A binder to this site on a bacterial DUF1311 domain-containing protein faces two kinds of chemistry: loops with exposed backbone groups that otherwise hydrogen-bond to water, and helices that mix nonpolar and charged side chains. All structures and binding effects described here are computed, and none has been measured.

Target sequence: MRKLLFLLLLFPIFSVRAAEPEILCPGQNTVEMRWCASKGLEESRRALKEQLPQEILEKWEQVTKDVCSVAHAPYREGTIYPQMVVGCDDRLNRVLLEEFRRLGS

Starting nanobody: EVQLVESGGGLVQPGGSLTLSCAASGFTVSSHLIAWYRQAPGKKRELVAGIDTDGNTDYMDSVKGRFTISRDNAKNSVYLQMNSLRAEDTAVYYCATYYRSSGGYYYGVAFDLWGQGTLVTVSS

A model of the two together, with the target as the first chain:
Amino acid sequence: MRKLLFLLLLFPIFSVRAAEPEILCPGQNTVEMRWCASKGLEESRRALKEQLPQEILEKWEQVTKDVCSVAHAPYREGTIYPQMVVGCDDRLNRVLLEEFRRLGS
Amino acid sequence: EVQLVESGGGLVQPGGSLTLSCAASGFTVSSHLIAWYRQAPGKKRELVAGIDTDGNTDYMDSVKGRFTISRDNAKNSVYLQMNSLRAEDTAVYYCATYYRSSGGYYYGVAFDLWGQGTLVTVSS
């Protein structure tokens, strides 16, 4: 048996980047809405890190998480709940950032 | 023209049933998340139920098991079946969506297309 090449034939794997469908926020389904909410929160949190000492930011984020959980308690059992809470956190961050913008005019 | 039109509201006794309809024109309901909201006098508007483009449904906890949202693509409509109605379900019910124009991009706004509302009264 001279055909031992069947053991490990690995063709080059092309990393084909399909054209990414552009997600229009806030999204039209659970996957899109969660993506949009997470990206919004990541952006506003990054901006807050530039304005607040780390300890204060951590206290802010704990409080906003608790407030947003209370505010959206009627939806806690729904699949929409995670993106509601994340979206609420993001909105509260942006309200605080707006206050800093006024102060630094 | 793009619009949502609600119908099917009325007076019903506690424990009764009602079916609300949301007819869309100018776009296809299956390509958008459609939600039902309600607002009682003096109260904030609250999300009741939603159906997304994949057919996933969500409900506020107090209506889960009593209300069912569904979509009929042939009629370009969304429905809210309301069973075991209670006095606290009394409100104006609205359907709403995130509308996006064909070939364009749209970012960062809440529901931007609303119907005119249909009144549901649950009274003994």
């Amino acid at each position: 048996m001279r055909k031992l090449l069947f053991l490990l034939l690995l063709f080059p794997i092309f990393s084909v980047r399909a054209a990414e469908p552009e997600i229009l926020c806030p999204g039209q389904n659970t996957v899109e809405m969660r993506w949009c909410a997470s990206k919004g929160l990541e952006e506003s949190r990054r901006a807050l890190k530039e304005q607040l000492p780390q300890e204060i930011l951590e206290k802010w984020e704990q409080v906003t998480k608790d407030v947003c959980s209370v505010a959206h308690a009627p939806y806690r059992e729904g699949t929409i709940y995670p993106q509601m809470v994340v979206g609420c956190d993001d909105r509260l961050n942006r309200v605080l950032l707006e206050e800093f913008r006024r102060l630094g005019s | 023209e793009v619009q949502l039109v609600e119908s099917g509201g009325g007076l019903v006794q506690p424990g009764g049933s009602l079916t609300l309809s949301c007819a869309a024109s100018g776009f296809t309901v299956s390509s958008h998340l459609i939600a039902w909201y309600r607002q009682a006098p003096g109260k904030k508007r609250e999300l009741v139920a939603g159906i997304d483009t994949d057919g996933n449904t969500d409900y506020m906890d107090s209506v889960k098991g009593r209300f069912t949202i569904s979509r009929d693509n042939a009629k370009n409509s969304v429905y809210l079946q309301m069973n075991s109605l209670r006095a606290e379900d009394t409100a104006v019910y609205y359907c709403a969506t995130y509308y996006r124009s064909s070939g364009g991009y749209y970012y960062g706004v809440a529901f931007d297309l609303w119907g005119q509302g249909t009144l549901v009264t649950v009274s003994s």

Numbering is sequential along each chain, without an antibody scheme. Initially, the binder's Leu33, Asp52, Thr53 and Tyr98 meet the target between Pro26 and Thr30, while its Leu47, Asp58, Met60 and Asp61 lie along the target's Pro74 to Ile80. Each mutant is compared with the parent sequence, the best design so far, and only improvements are carried forward.

The first mutant has phenylalanine in place of Tyr105, a CDR3 residue without a stable target contact. Predicted affinity is about the same. The new ring rests on the target's Pro26 and Gly87, and the hydroxyl appears dispensable in this background.

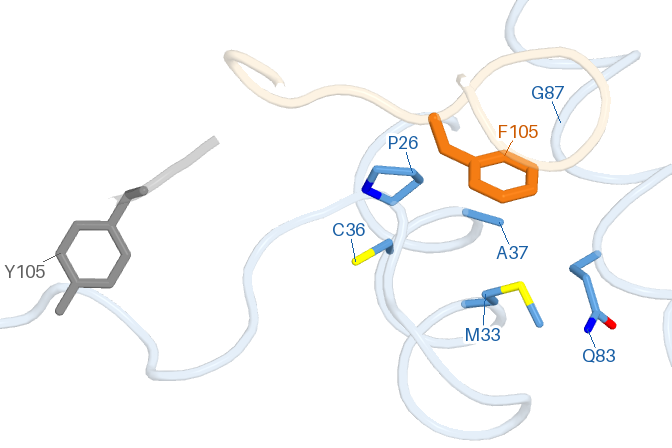
Phenylalanine (orange) in place of Tyr105 (gray), with target residues including Pro26 and Gly87 in blue. Here and below, any dashes link polar atoms that lie close in one sampled model; the text counts only contacts that most of the models share.

Lysine in place of Arg100 alters another CDR3 residue that has no consistent partner. Computed binding holds level. Lysine keeps the positive charge and likewise finds no lasting contact, which probably explains the tolerance.

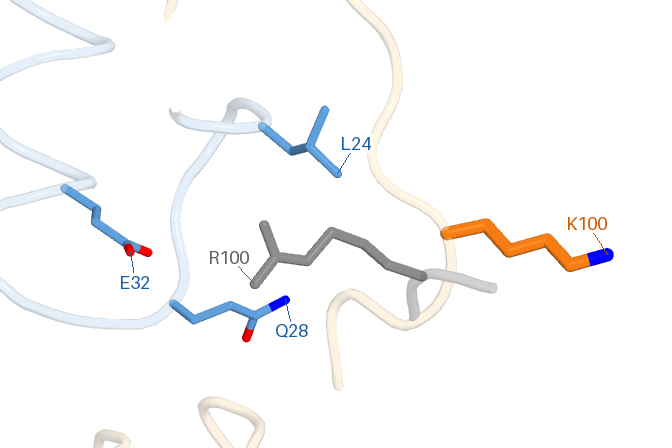
Lysine in place of Arg100, with the target's Leu24, Gln28 and Glu32.

Isoleucine in place of Arg100 comes together with glutamine in place of His32, a CDR1 residue that grazes the target's Gln28. Predicted affinity falls sharply, and the model cannot place the binder reliably. Neither substitution can be blamed alone.

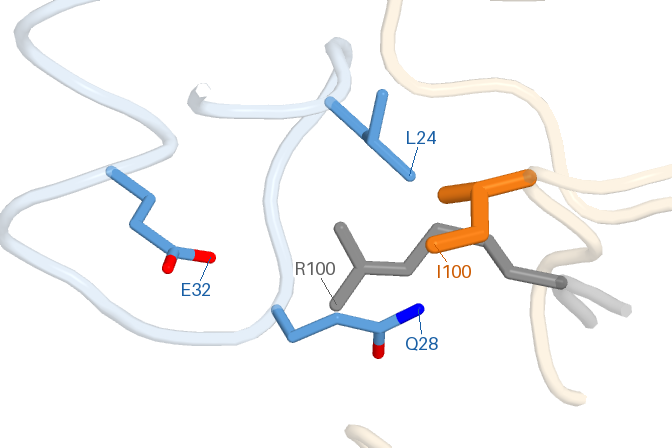
Isoleucine in place of Arg100, with the target's Leu24, Gln28 and Glu32.

In CDR2, tyrosine in place of Asp54 changes a residue in light contact with the target's Asn29. This mutant is far less likely to bind, by the model, and has no well-defined bound orientation. A bulky ring may fit poorly where a short carboxylate sits beside an amide.

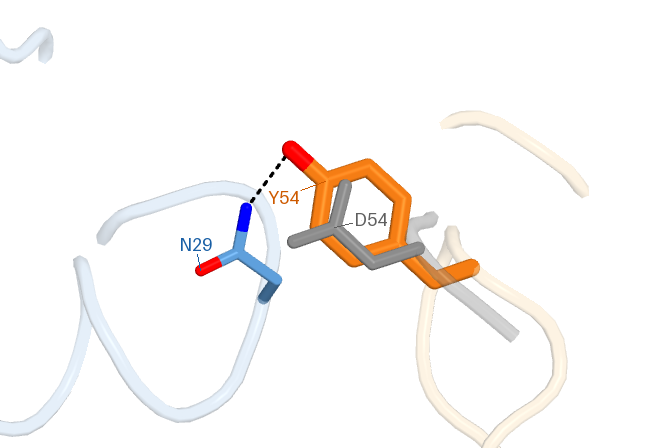
Tyrosine in place of Asp54, with the target's Asn29.

Another mutant combines threonine in place of His32, beside the target's Gln28, with alanine in place of the unengaged Arg100. Computed binding goes down steeply, leaving no dependable complex. The sparse contacts of the original residues do not explain so large a loss.

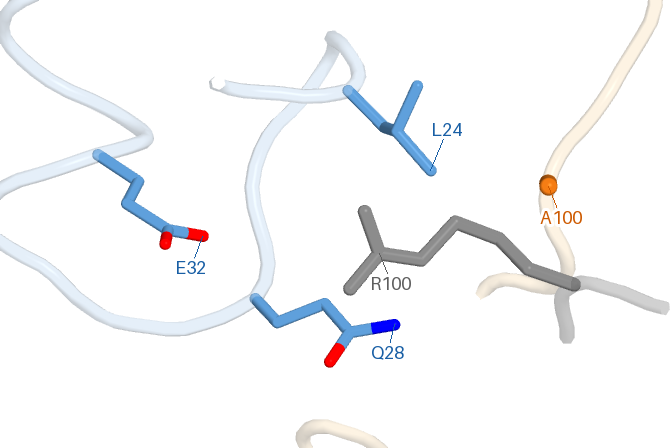
Alanine in place of Arg100, with the target's Leu24, Gln28 and Glu32.

Leucine in place of Tyr105 removes a ring that has no settled partner in the parent sequence. Predicted affinity is essentially unchanged. Leucine only brushes the target's Cys25, suggesting that the position contributes little in this arrangement.

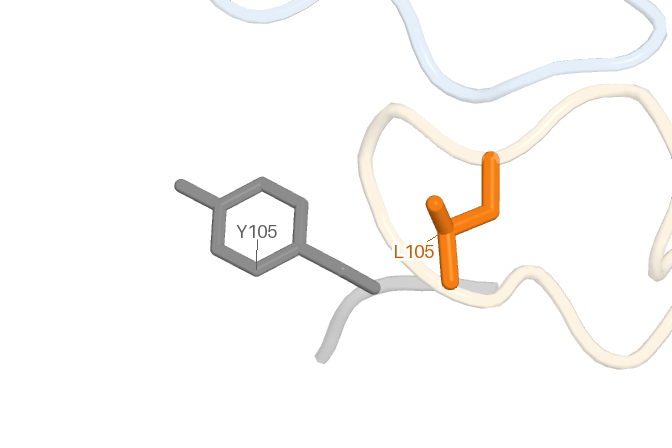
Leucine in place of Tyr105, with no target residue near enough to show.

Valine in place of Tyr98 shortens a CDR3 side chain that lies against the target's Pro26. The mutant underperforms badly in silico, and its placement becomes uncertain. Aromatic rings pack well on proline, and this may be an important anchor while the rest of CDR3 is unattached.

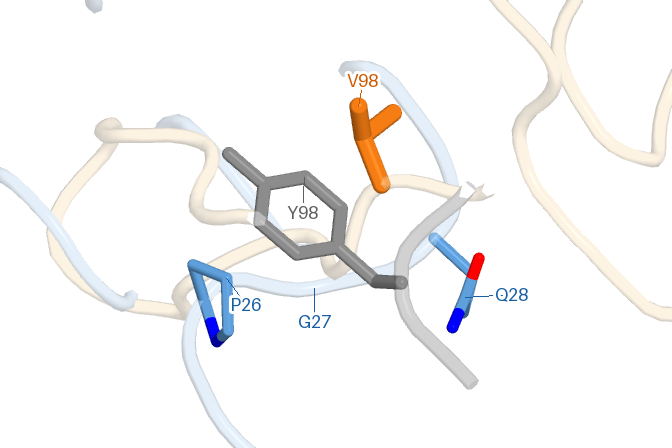
Valine in place of Tyr98, with the target's Pro26, Gly27 and Gln28.

Aspartate in place of Val109 puts a charge at a CDR3 position with no regular target contact. Predicted affinity rises, and the substitution joins the parent sequence. Asp109 forms a salt bridge with the target's helical Arg91, while the binder's Tyr105 gains packing against the target's Cys25, Cys36 and Gly40. The charge pair plausibly holds CDR3 against the helices.

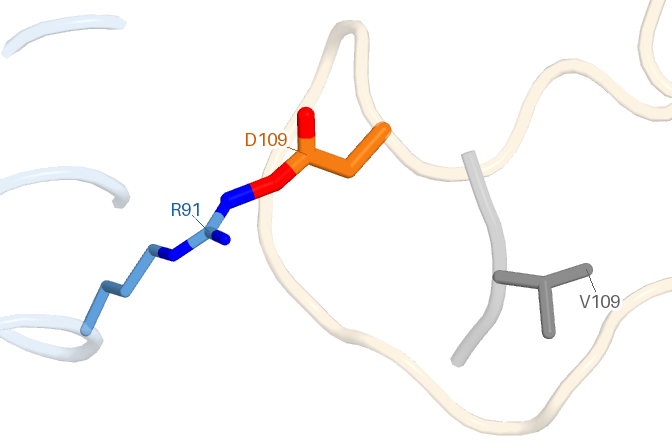
Aspartate in place of Val109, with the target's Arg91.

Glutamate in place of Tyr105 now replaces a ring lying on the target's Cys25, Cys36, Lys39 and Gly40. Predicted affinity decreases. Glutamate keeps none of these contacts, probably because a carboxylate prefers water to this largely nonpolar patch. The earlier tolerated substitutions here are both hydrophobic and come from a background where Tyr105 is unengaged.

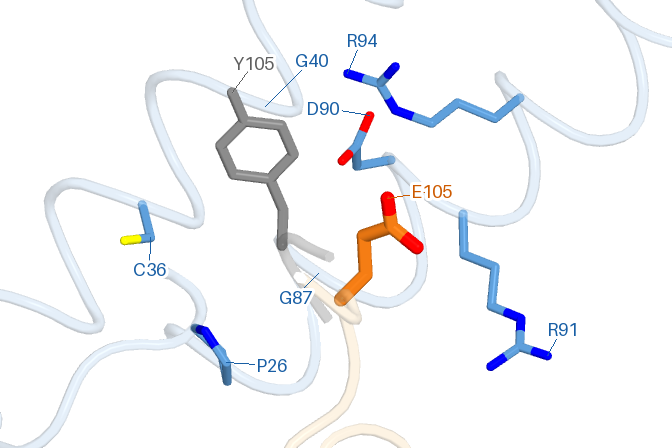
Glutamate in place of Tyr105, with target residues including Cys36, Gly40 and Arg91.

Threonine in place of His32, this time alone, revisits the light contact with the target's Gln28. Computed binding goes down. Although threonine hydrogen-bonds to Gln28, the binder's Tyr105 and Tyr106 lose their packing on the target's Cys36 and Arg91, respectively. One added bond apparently does not offset the disturbance to CDR3.

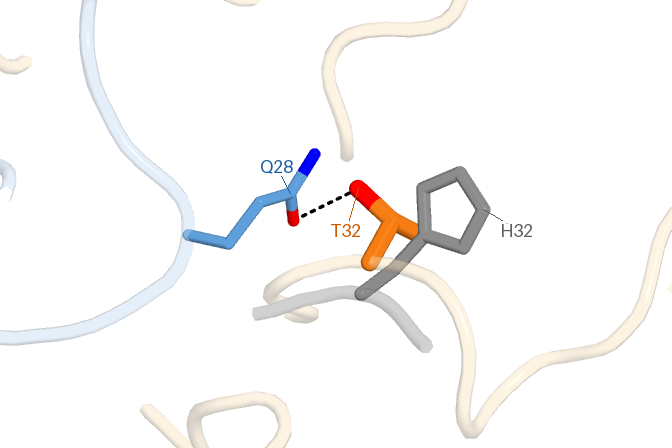
Threonine in place of His32, with the target's Gln28.

The next mutant carries valine in place of Tyr98, which contacts the target's Pro26 and Gln28, and asparagine in place of CDR3's Tyr106, which covers the target's Gly87, Cys88 and Arg91. It performs about as well as the parent sequence in silico and is not retained. Val98 makes a backbone hydrogen bond to Gln28, while Asn106 only skims the target. Valine may be tolerated now because Asp109 supplies another anchor, although a contribution from Asn106 cannot be excluded.

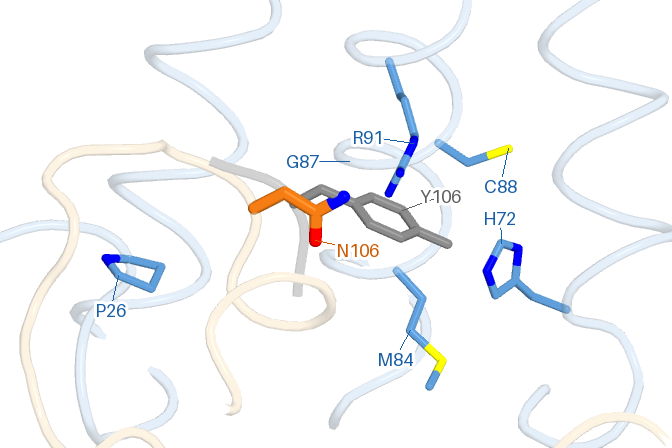
Asparagine in place of Tyr106, with target residues including Gly87, Cys88 and Arg91.

Tyrosine in place of Thr53 enlarges a CDR2 residue that sits against the target's Gln28 and hydrogen-bonds to its backbone and to Asn29. Predicted affinity falls a long way, and no reliable binding mode emerges. The ring is probably too large for this closely bonded junction.

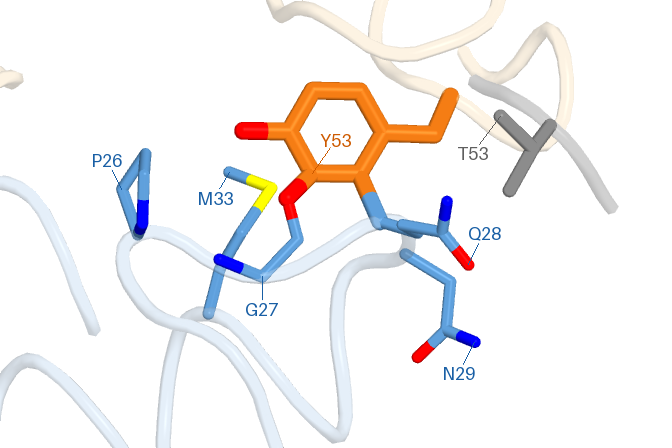
Tyrosine in place of Thr53, with target residues including Gln28 and Asn29.

Glycine in place of Tyr98 deletes the side chain resting on the target's Pro26 and Gln28. By the model, the mutant is less likely to bind. Glycine scarcely reaches Gln28, and the binder also loses the hydrogen bond from Asp52 to the target's Thr30 and the packing of Tyr107 on the target's Met33. Unlike valine, glycine may leave the loop too flexible.

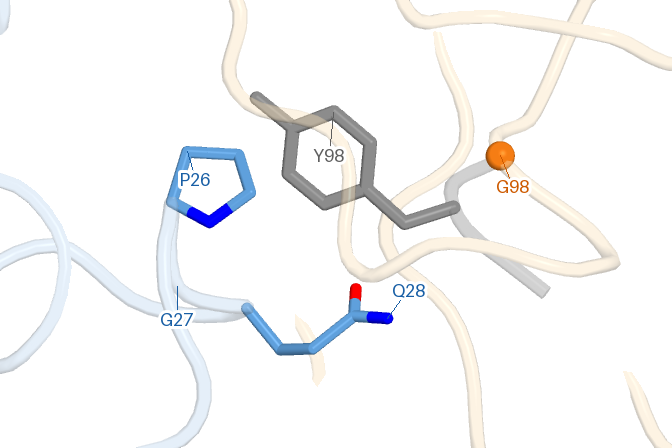
Glycine in place of Tyr98, with the target's Pro26, Gly27 and Gln28.

Arginine in place of His32 is paired with glutamate in place of Gly104 in CDR3. The histidine lightly touches the target's Gln28, and the glycine its Cys25 and Pro26. Computed binding goes up, and both substitutions are kept. The new residues remain just as peripheral, but the binder's Tyr105 gains a hydrogen bond to the target's Glu43. The benefit may be indirect, and this mutant cannot assign it to either substitution.

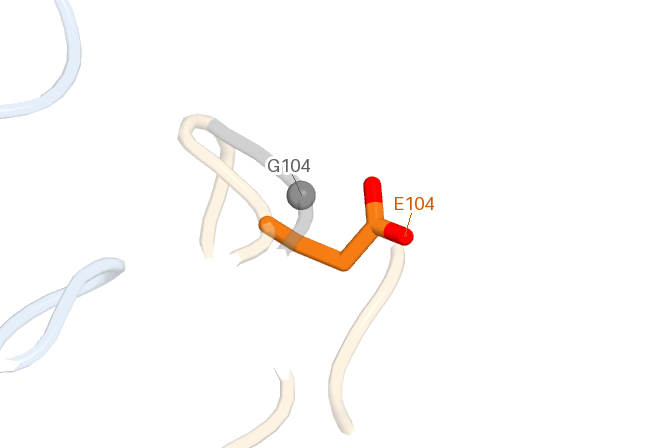
Glutamate in place of Gly104, with no target residue near enough to show.

Alanine in place of Asp109 removes the carboxylate paired with the target's Arg91. Predicted affinity falls. Like the original valine, alanine makes no persistent contact, which supports the salt bridge as the source of aspartate's advantage.

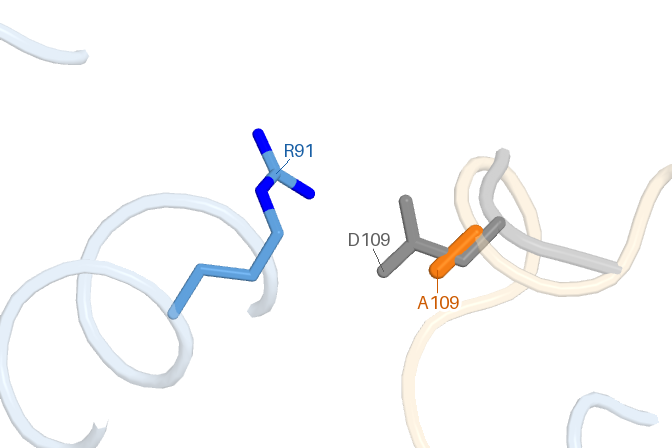
Alanine in place of Asp109, with the target's Arg91.

Serine in place of Asp109, the partner of the target's Arg91, accompanies alanine in place of Tyr98, which lies along the target's Pro26 to Gln28 and hydrogen-bonds to the Gly27 backbone. Predicted affinity decreases greatly. Both new residues make only marginal contact, and the binder's Tyr105 loses its hold on the target's Lys39 and Glu43. The binder's Glu104 picks up a salt bridge to Arg91, apparently too little to compensate for weakening two anchors at once.

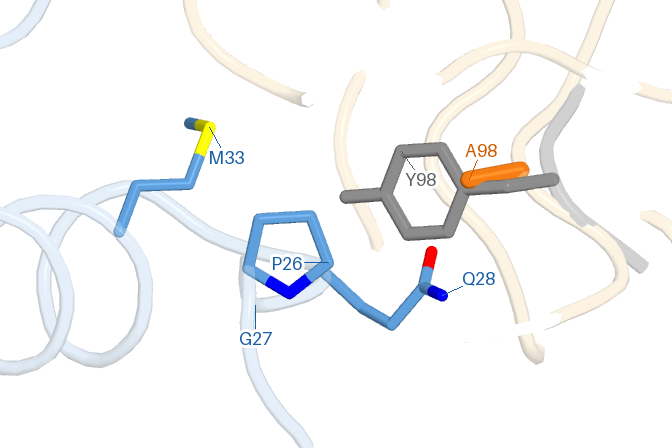
Alanine in place of Tyr98, with the target's Pro26, Gly27, Gln28 and Met33.

Tyrosine in place of Asp58 changes a CDR2 residue that lies against the target's Gly78, Thr79 and Ile80 and hydrogen-bonds to the latter two. The mutant outperforms the parent sequence in silico and replaces it. Tyr58 packs against the target's Met33, Thr79 and Ile80 and hydrogen-bonds to Thr30, so it probably helps by bridging two parts of the site. Elsewhere, the binder's Asp54 bonds to the target's Asn29, Tyr106 and Tyr107 reach the target's Gln83, and Asp61 no longer holds its charge close to that of the target's Glu77.

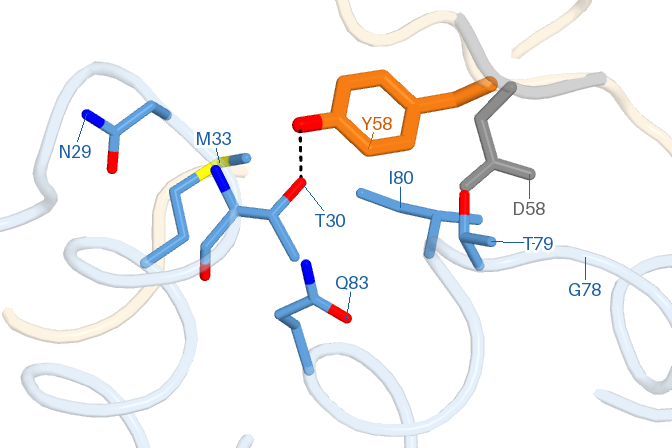
Tyrosine in place of Asp58, with target residues including Thr30, Met33, Thr79 and Ile80.

Glycine in place of Glu104 restores the original residue at the fringe of the target's Cys25 and Pro26. Computed binding stays about level, so the parent sequence keeps glutamate. Glycine makes the same faint contacts, though the binder's Tyr106 leaves the target's Gln83. This points to Arg32 as the likelier source of the earlier paired gain, although the background now differs.

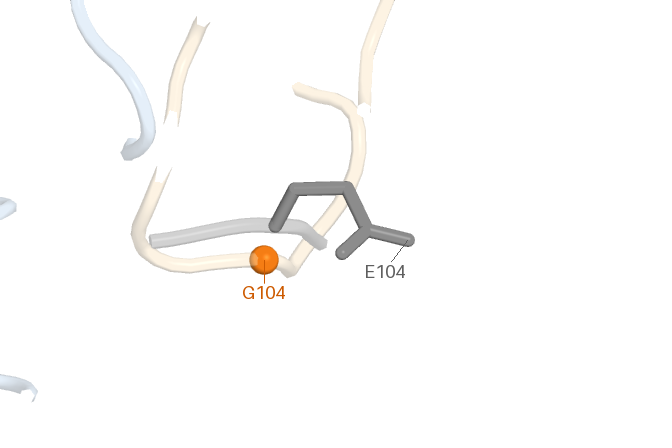
Glycine in place of Glu104, with no target residue near enough to show.

The best design overall carries Arg32, Tyr58, Glu104 and Asp109, and its predicted affinity is far above that of the starting nanobody.

Final sequence: EVQLVESGGGLVQPGGSLTLSCAASGFTVSSRLIAWYRQAPGKKRELVAGIDTDGNTYYMDSVKGRFTISRDNAKNSVYLQMNSLRAEDTAVYYCATYYRSSGEYYYGDAFDLWGQGTLVTVSS

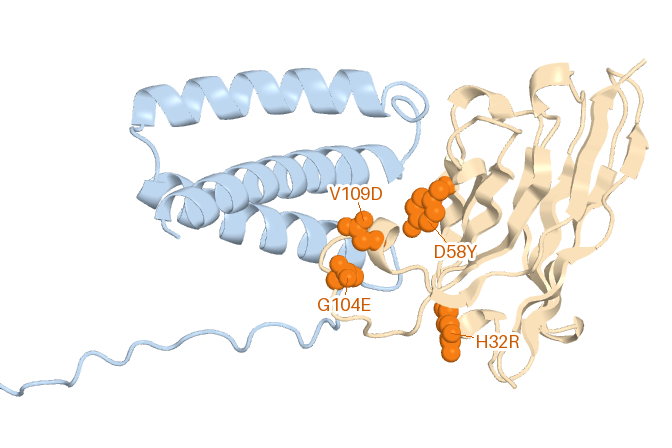
The final complex, with the target in pale blue, the binder in pale orange and side chains that differ from the start as orange spheres.

The predictions favor a binder that hydrogen-bonds to the target's loops and lays aromatic rings over its helices. On the binder, the preferred residues are aspartate at 109, facing the target's Arg91, and tyrosine at 58, spanning the target's Thr30, Met33 and Ile80. Small polar residues at binder positions 52 to 54 suit the target's Gln28 to Thr30, while framework residues Leu47, Met60 and Asp61 hold the loop around the target's Tyr75. CDR3 tyrosines 98, 105, 106 and 107 supply broad packing, although those at 98 and 106 are replaceable together in one background containing Asp109. Arginine is tentatively preferred at 32, and position 104 accepts glycine or glutamate.

The predictions disfavor bulky rings at 53 or 54, glycine at 98, glutamate at 105, threonine at 32 and loss of the negative charge at 109, especially when the side chain at 98 is also cut short.